The target was the hydrophobic surface binding protein of Leucocoprinus birnbaumii.

Target sequence: MYLKSVLSFASFAALAVGASIDDLLRDLQDIQSEVIDLDTAINAFPNVPTAADLVSAVNIHSTALSAGTMMNITTADIQTITAPVSETEGTQIVNAINSLKSPVDTVLTSIVNKKCAFTLFTGLIPGIPALNPVRVDFVQLNSSASALGDALISLVPTDLHDAVPATRTEILNNFAVAIAAFT

Starting minibinder sequence: MFLNPEEIEEFRKAFYFLLEKIKKVSAGDVDPEKLEKWFDKNKDKMTFFELWEFLAGLAMMLKQLKKNQ

Computed backbone of the complex, before any changes:
Amino acid sequence: MYLKSVLSFASFAALAVGASIDDLLRDLQDIQSEVIDLDTAINAFPNVPTAADLVSAVNIHSTALSAGTMMNITTADIQTITAPVSETEGTQIVNAINSLKSPVDTVLTSIVNKKCAFTLFTGLIPGIPALNPVRVDFVQLNSSASALGDALISLVPTDLHDAVPATRTEILNNFAVAIAAFT
Amino acid sequence: MFLNPEEIEEFRKAFYFLLEKIKKVSAGDVDPEKLEKWFDKNKDKMTFFELWEFLAGLAMMLKQLKKNQ
């Protein structure tokens, strides 16, 4: 009786344990990899496309979906972590966020530079909706990045909040510029 | 938003491009003949967004299979 109760309690306690900070830092690294992969897919799309470049456009879309999914998983993982984390853990998170800024800015610049290419491409396939489907991807990424930023702000100690909101604001402003380029 | 036959043919070409890559990295976990029969049966009944999402799903599967290789 007692041993069975102890094993049940230990099993329940193990199931109640949330994501670790190492899990979160790994998630942030995976997001960085997805953003870099997205930038690669965007740059592979020709500036003067043909209808045959559909698979390249699909690769952009699939990579954007993967990046957004990873951001949403990371946001969900954060909700299982007791806030605030330690000063040391908070510093590691801030460093990871700062490391994300350059890859994110790069991908947003790359998609803006492909505006004309996508305009030409959508004209080649009249069945493609007037709403650019790659623009929809960046609207969704903006939403996922915003939610992730809110979750990260809630997680770090308040003395570290200045760096995270500033970086978040810069990233979200750059999303707004990129999305507006596809109106 | 249904596509004309020329547009569907471009999606068919993209499908076979992805299917061939999946066949090369799969260890038999994917049945390419079943996937091909399903696509051929359904492609003319799908909107742009349905085809777009279907191909994106294949591209994501390919990426995952390459990671597991």

All structures and outcomes described here were model-based predictions, and none was tested experimentally.

In the first step, mutating the binder's phenylalanine 17 to tyrosine was predicted to be neutral for binding. Both rings rested on the target's Val55 from the binder's first helix, and the added hydroxyl found no partner on the target. The binder's Met1 lost contact with target Pro129 at no evident cost. The starting design remained the parent, meaning the best design so far, on which each mutation was made.

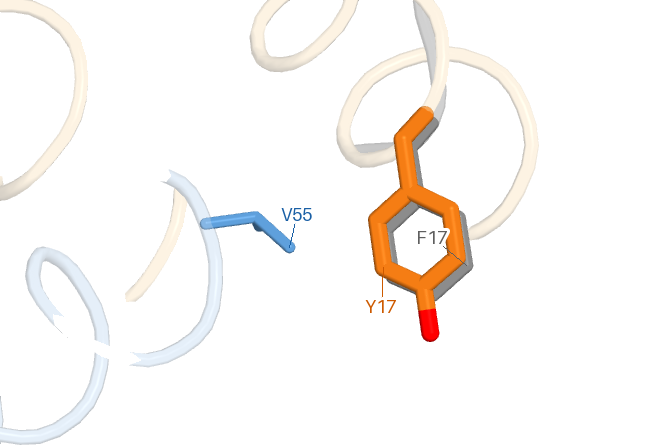
Phenylalanine 17 to tyrosine beside target Val55, with the old side chain in gray, the new one in orange and the target residue in blue. In every panel, a dashed line is a polar contact in that particular model; the discussion ignores those that don't recur across predictions.

Phenylalanine 11 to leucine, in the same helix, came out far worse than the parent in the prediction. Leucine still touched target Leu54, but the binder's Phe48 lost target Pro133, while its Glu10 gained target Ile125. The smaller side chain probably filled the space beside Leu54 less completely than the ring had, so keeping a contact did not guarantee keeping the fit. Phe11 stayed.

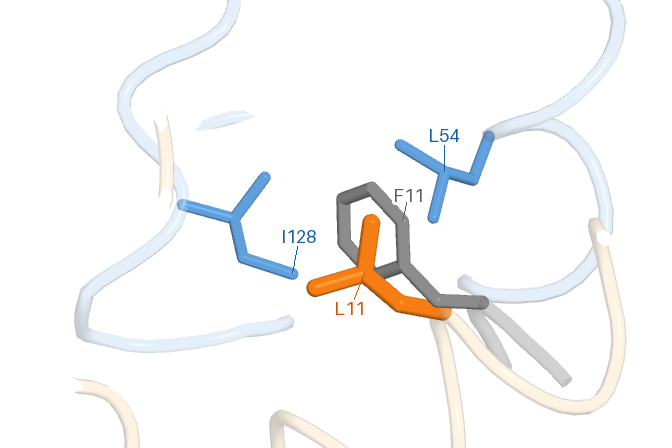
Phenylalanine 11 to leucine, with target Leu54 and Ile128.

The model suggested that glutamate 10 to isoleucine enhanced recognition of the target. Glutamate at this first-helix position had leaned only on target Ala51, whereas isoleucine also reached Leu54 and Ile125, spanning a target helix and a nearby loop. A branched hydrocarbon plausibly suited these nonpolar residues better than a carboxylate, which is costly to remove from water. Although the binder's Ala14 lost target Val55, this design became the parent.

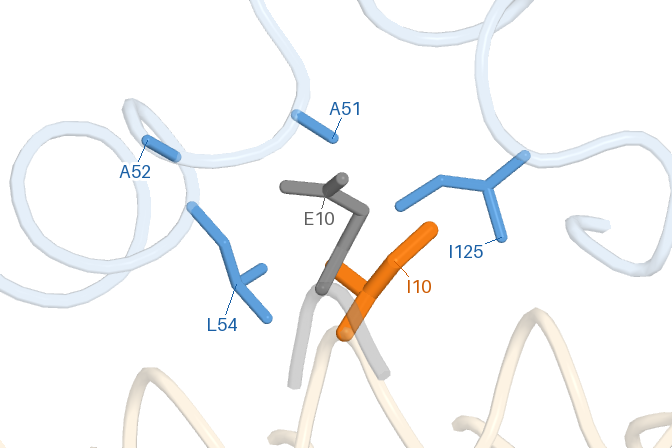
Glutamate 10 to isoleucine, with target Ala51, Ala52, Leu54 and Ile125.

Versus this new parent, a design mutating leucine 19 to isoleucine was predicted to bind about equally well. Neither side chain made a lasting contact with the target from this spot in the first helix. The binder's Met1 picked up target Gly127 without clear benefit, and the mutation was not kept.

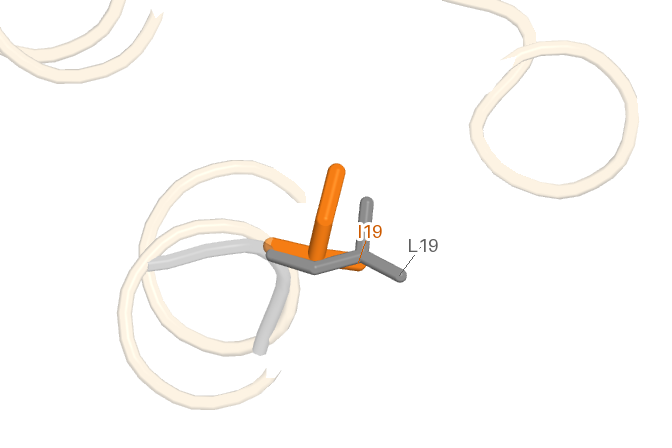
Leucine 19 to isoleucine, with no target residue near enough to be drawn.

Methionine 60 to isoleucine, in the binder's third helix, was computed to be neutral for binding. Methionine lay against target Ser62 and Leu65, while the shorter isoleucine reached only Ser62. The contact with Leu65 therefore seemed to contribute little, and the parent was unchanged.

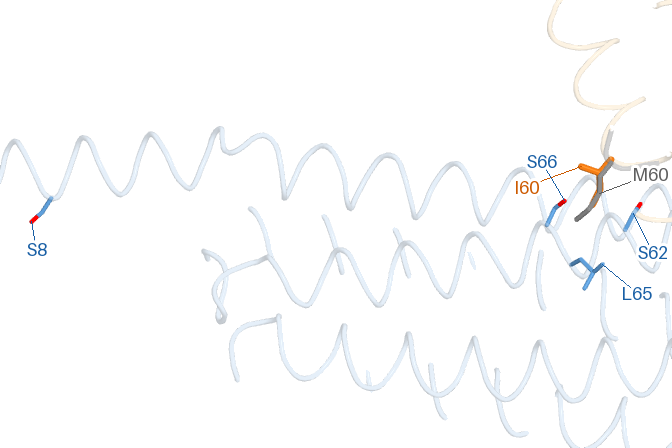
Methionine 60 to isoleucine, with target Ser8, Ser62, Leu65 and Ser66.

The next step, glycine 57 to alanine, gave a prediction roughly equivalent to the parent's. Alanine generally favors a helix more than glycine does, but neither residue engaged the target consistently from this third-helix position. Any stabilizing effect did not show in the outcome, and the binder kept Gly57.

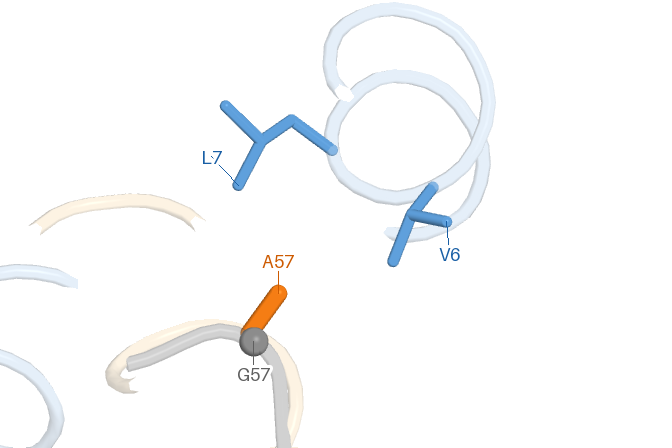
Glycine 57 to alanine, with target Val6 and Leu7.

According to the model, glutamate 50 to glutamine did not appreciably affect recognition of the target. The mutation removed a negative charge from the third helix while nearly preserving the side chain's shape. Neither the acid nor the amide had a stable target partner, which probably explained the indifference. The parent stood.

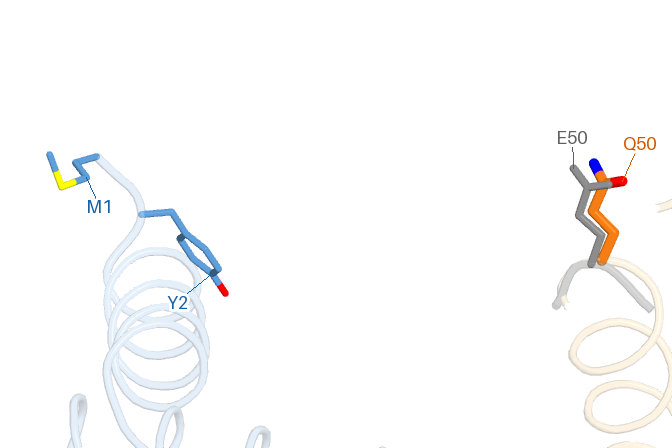
Glutamate 50 to glutamine, with target Met1 and Tyr2.

Compared with the parent, alanine 59 to methionine gave better predicted binding. From the third helix, alanine had only grazed target Val58, Asn59 and Ser62, and the longer, flexible methionine settled against them. The binder's Lys63 also changed partners, giving up salt bridges to target Glu34 and Asp37 for hydrogen bonds to target Asn59, Ser62 and Thr63. The gain could have come from the fuller packing, the rearranged lysine or both. Met59 was carried forward alongside Ile10 in the new parent.

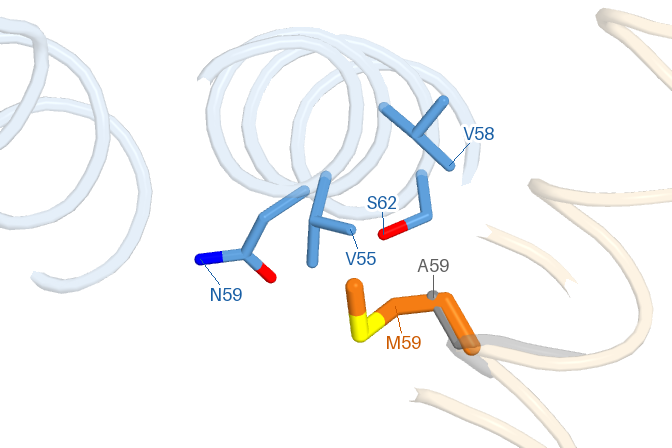
Alanine 59 to methionine, with target Val55, Val58, Asn59 and Ser62.

At the same position, methionine 59 to isoleucine was predicted to be neutral for binding. Isoleucine held on to target Val58 and Asn59 but not Ser62, which also lost its hydrogen bond from the binder's Lys63. Meanwhile, the binder's Leu18 gained a contact with target Val55. Another sizable nonpolar group against Val58 apparently served about as well, and Met59 remained.

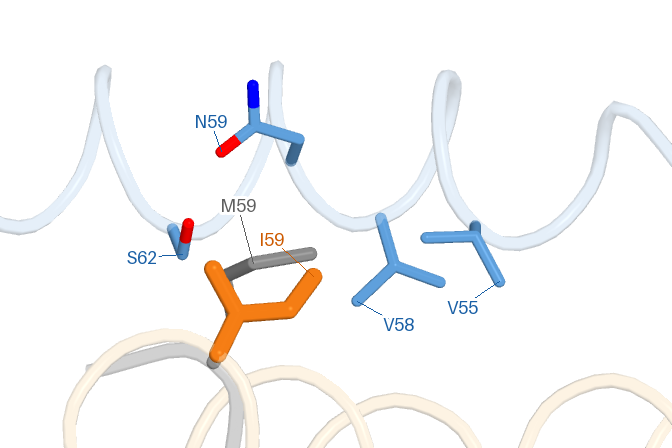
Methionine 59 to isoleucine, with target Val55, Val58, Asn59 and Ser62.

Lysine 63 to serine fared far worse than the parent in the calculation. The lysine had extended from the third helix to hydrogen-bond with target Asn59, Ser62 and Thr63. With serine, the model could not place the binder reliably, so there were no trustworthy new contacts to compare. Serine can form hydrogen bonds too, but it may have been too short to reach this polar patch. The mutation was discarded.

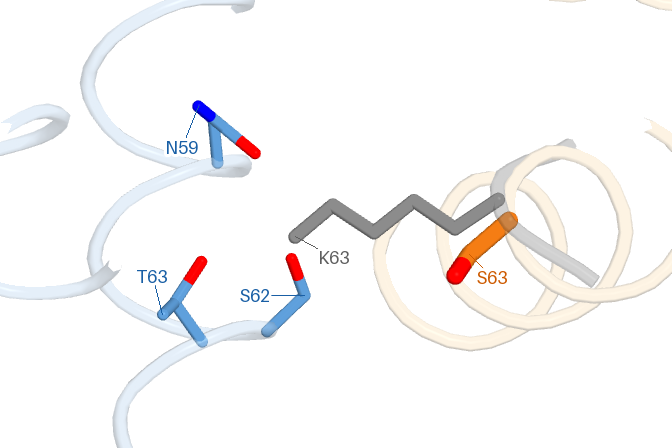
Lysine 63 to serine, with the variant overlaid on the parent's pose beside target Asn59, Ser62 and Thr63.

The model indicated that glutamate 7 to tyrosine hindered recognition of the target. In the first helix, glutamate had nestled against the target loop at Ile125 and Pro126 and formed a hydrogen bond to the backbone of Gly127. Tyrosine preserved the packing but lost that bond, and the binder's Leu3 also came away from Gly127. Bulk alone seemed a poor substitute for a well-placed hydrogen-bond acceptor, and Glu7 was retained.

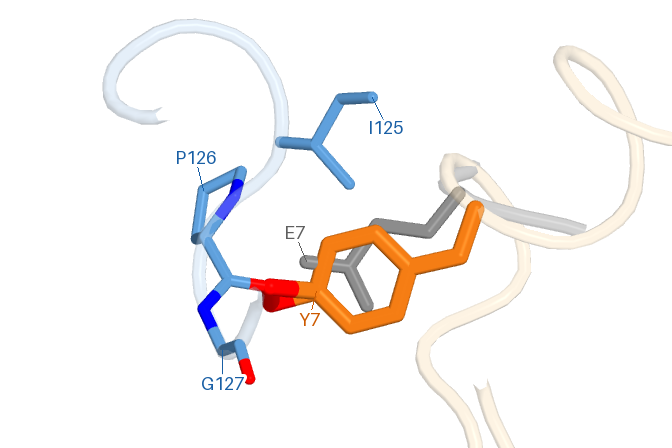
Glutamate 7 to tyrosine, with target Ile125, Pro126 and Gly127.

Relative to the parent, methionine 59 to glutamate was expected to weaken binding. Glutamate still met the target's polar Asn59 and Ser62 but lost its nonpolar Val58, and a contact gained between binder Leu18 and target Val55 did not compensate. Methionine and isoleucine had both covered Val58, whereas alanine had only brushed it, so hydrophobic packing there was the likeliest requirement. The parent kept Met59.

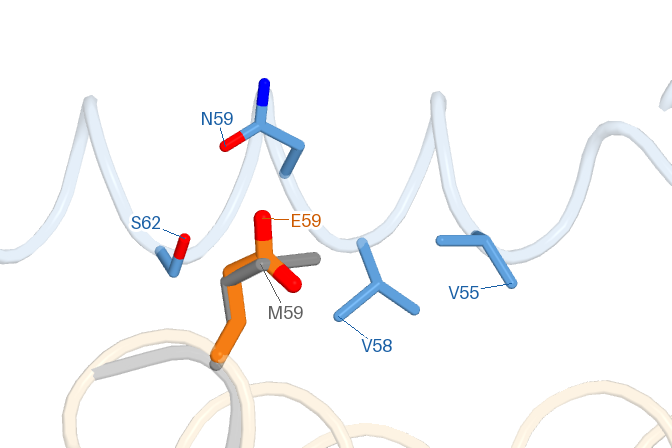
Methionine 59 to glutamate, with target Val55, Val58, Asn59 and Ser62.

Phenylalanine 11 to leucine, tried again on the parent that now carried Ile10 and Met59, was unfavorable for predicted binding. As before, either residue touched target Leu54. This time the binder's Leu55 lost Leu54, its Leu3 lost target Gly127, and its Glu7 shifted its packing from target Ile125 to Gly127. The penalty was less severe than before, but the repeated loss suggested that the ring helped seat the surrounding interface. Phe11 again stayed.

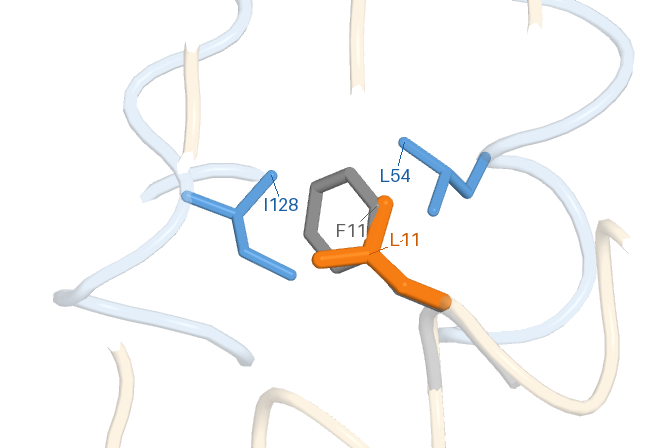
Phenylalanine 11 to leucine in the later parent, with target Leu54 and Ile128.

Phenylalanine 17 to valine was modelled as about equivalent to the parent. Despite its smaller size, valine maintained the contact with target Val55. Together with the earlier tyrosine result, this implied that the position needed no aromatic ring and tolerated a range of sizes. The mutation was not adopted.

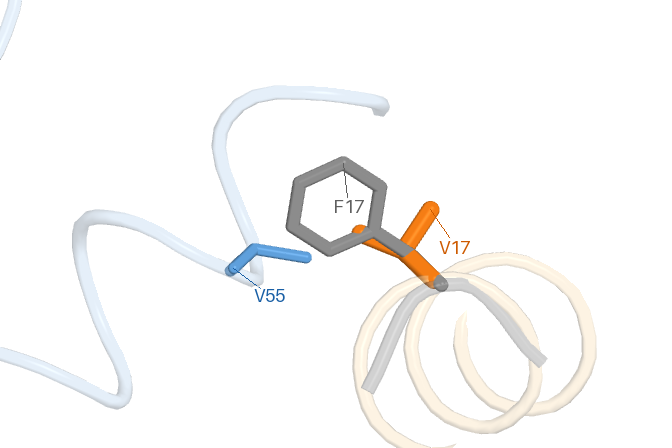
Phenylalanine 17 to valine, with target Val55.

The model suggested that isoleucine 10 to tyrosine impaired recognition of the target. Tyrosine kept target Ala51 and Ile125 but missed Leu54, which also lost its contact with the binder's Leu55. Of the residues tried here, only isoleucine reached Leu54, so its compact, branched shape probably mattered more than sheer size. Ile10 was kept.

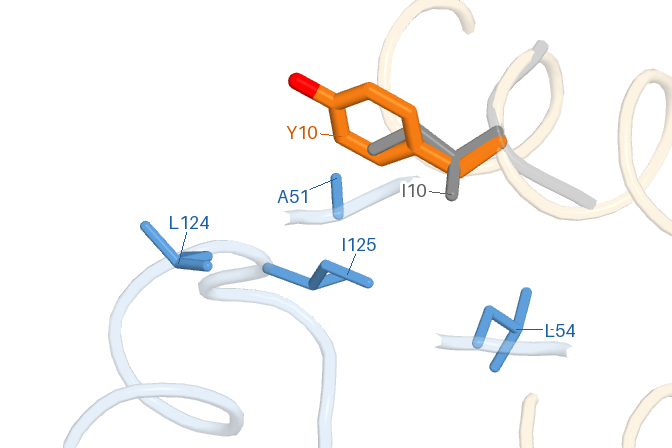
Isoleucine 10 to tyrosine, with target Ala51, Leu54, Leu124 and Ile125.

Versus the parent, methionine 60 to glutamine left predicted binding about the same. Methionine had rested on target Ser62 and Leu65, while the more polar glutamine merely skimmed those residues and Ser66. As with isoleucine at this position, looser packing carried no clear penalty, and the parent did not change.

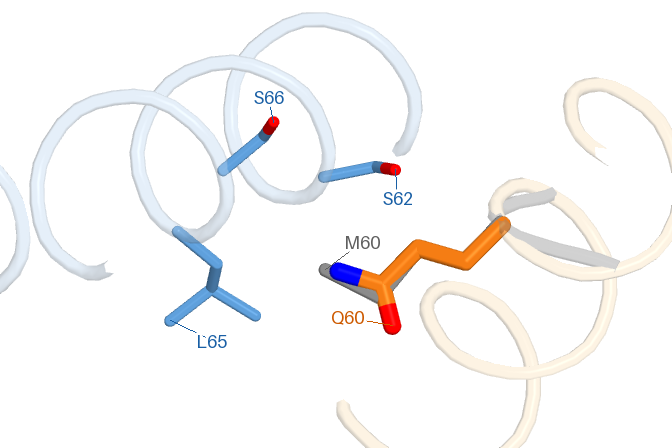
Methionine 60 to glutamine, with target Ser62, Leu65 and Ser66.

Glutamate 7 to lysine was computed to be unfavorable for binding. Lysine retained only target Pro126, losing Ile125 and the hydrogen bond to the Gly127 backbone, and the binder's Leu3 again parted from Gly127. Unlike a carboxylate, lysine's charged amino group cannot accept a hydrogen bond from a backbone amide. Tyrosine had lost the same bond, which strengthened the inference that it helped secure the target loop. Glu7 remained.

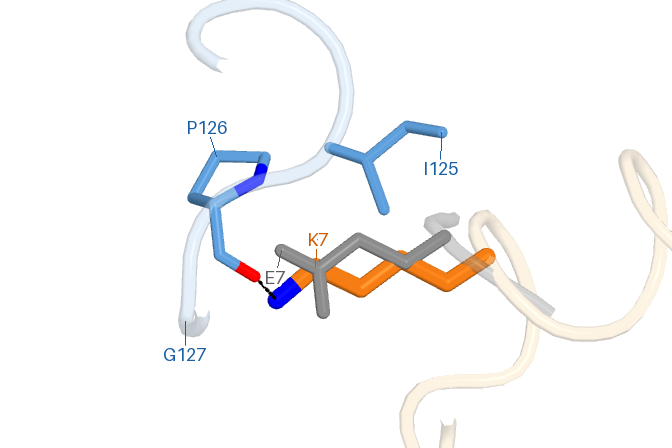
Glutamate 7 to lysine, with target Ile125, Pro126 and Gly127.

The best design overall carried two mutations, glutamate 10 to isoleucine and alanine 59 to methionine. It was predicted to be far better than the starting design, and its interface was modelled with confidence.

Final sequence: MFLNPEEIEIFRKAFYFLLEKIKKVSAGDVDPEKLEKWFDKNKDKMTFFELWEFLAGLMMMLKQLKKNQ

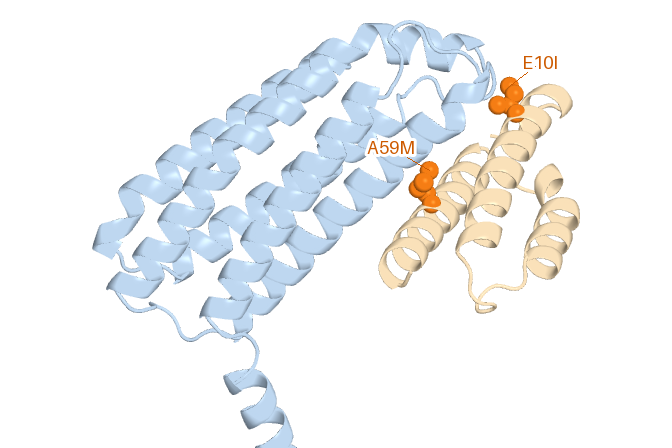
The whole final complex, with the target in pale blue, the binder in pale orange and the side chains that differ from the start as orange spheres.

Taken together, the predictions favored a binder that covered the target's nonpolar surface with well-fitted side chains. At binder position 10, that meant isoleucine spanning target Ala51, Leu54 and Ile125. At position 11 it meant phenylalanine against target Leu54, and at position 59 methionine or isoleucine against target Val58. The binder's Trp52 also lay across target Leu54, Ala57, Val58, His61 and Pro133, but neither it nor its interface neighbors Phe48, Phe49, Glu53 and Leu55 were mutated, so their preferences remained unknown.

On either side of that core, the predictions favored polar side chains with the right reach: binder Glu7 bonding to the backbone of target Gly127, and binder Lys63 bonding to target Asn59, Ser62 and Thr63. Binder positions 17 and 60 tolerated the replacements tried, and mutations at 19, 50 and 57, which lacked lasting target contacts, gained nothing. The choices to avoid, by these predictions, were tyrosine or lysine at 7, glutamate or tyrosine at 10, glutamate at 59, and above all leucine at 11 or serine at 63.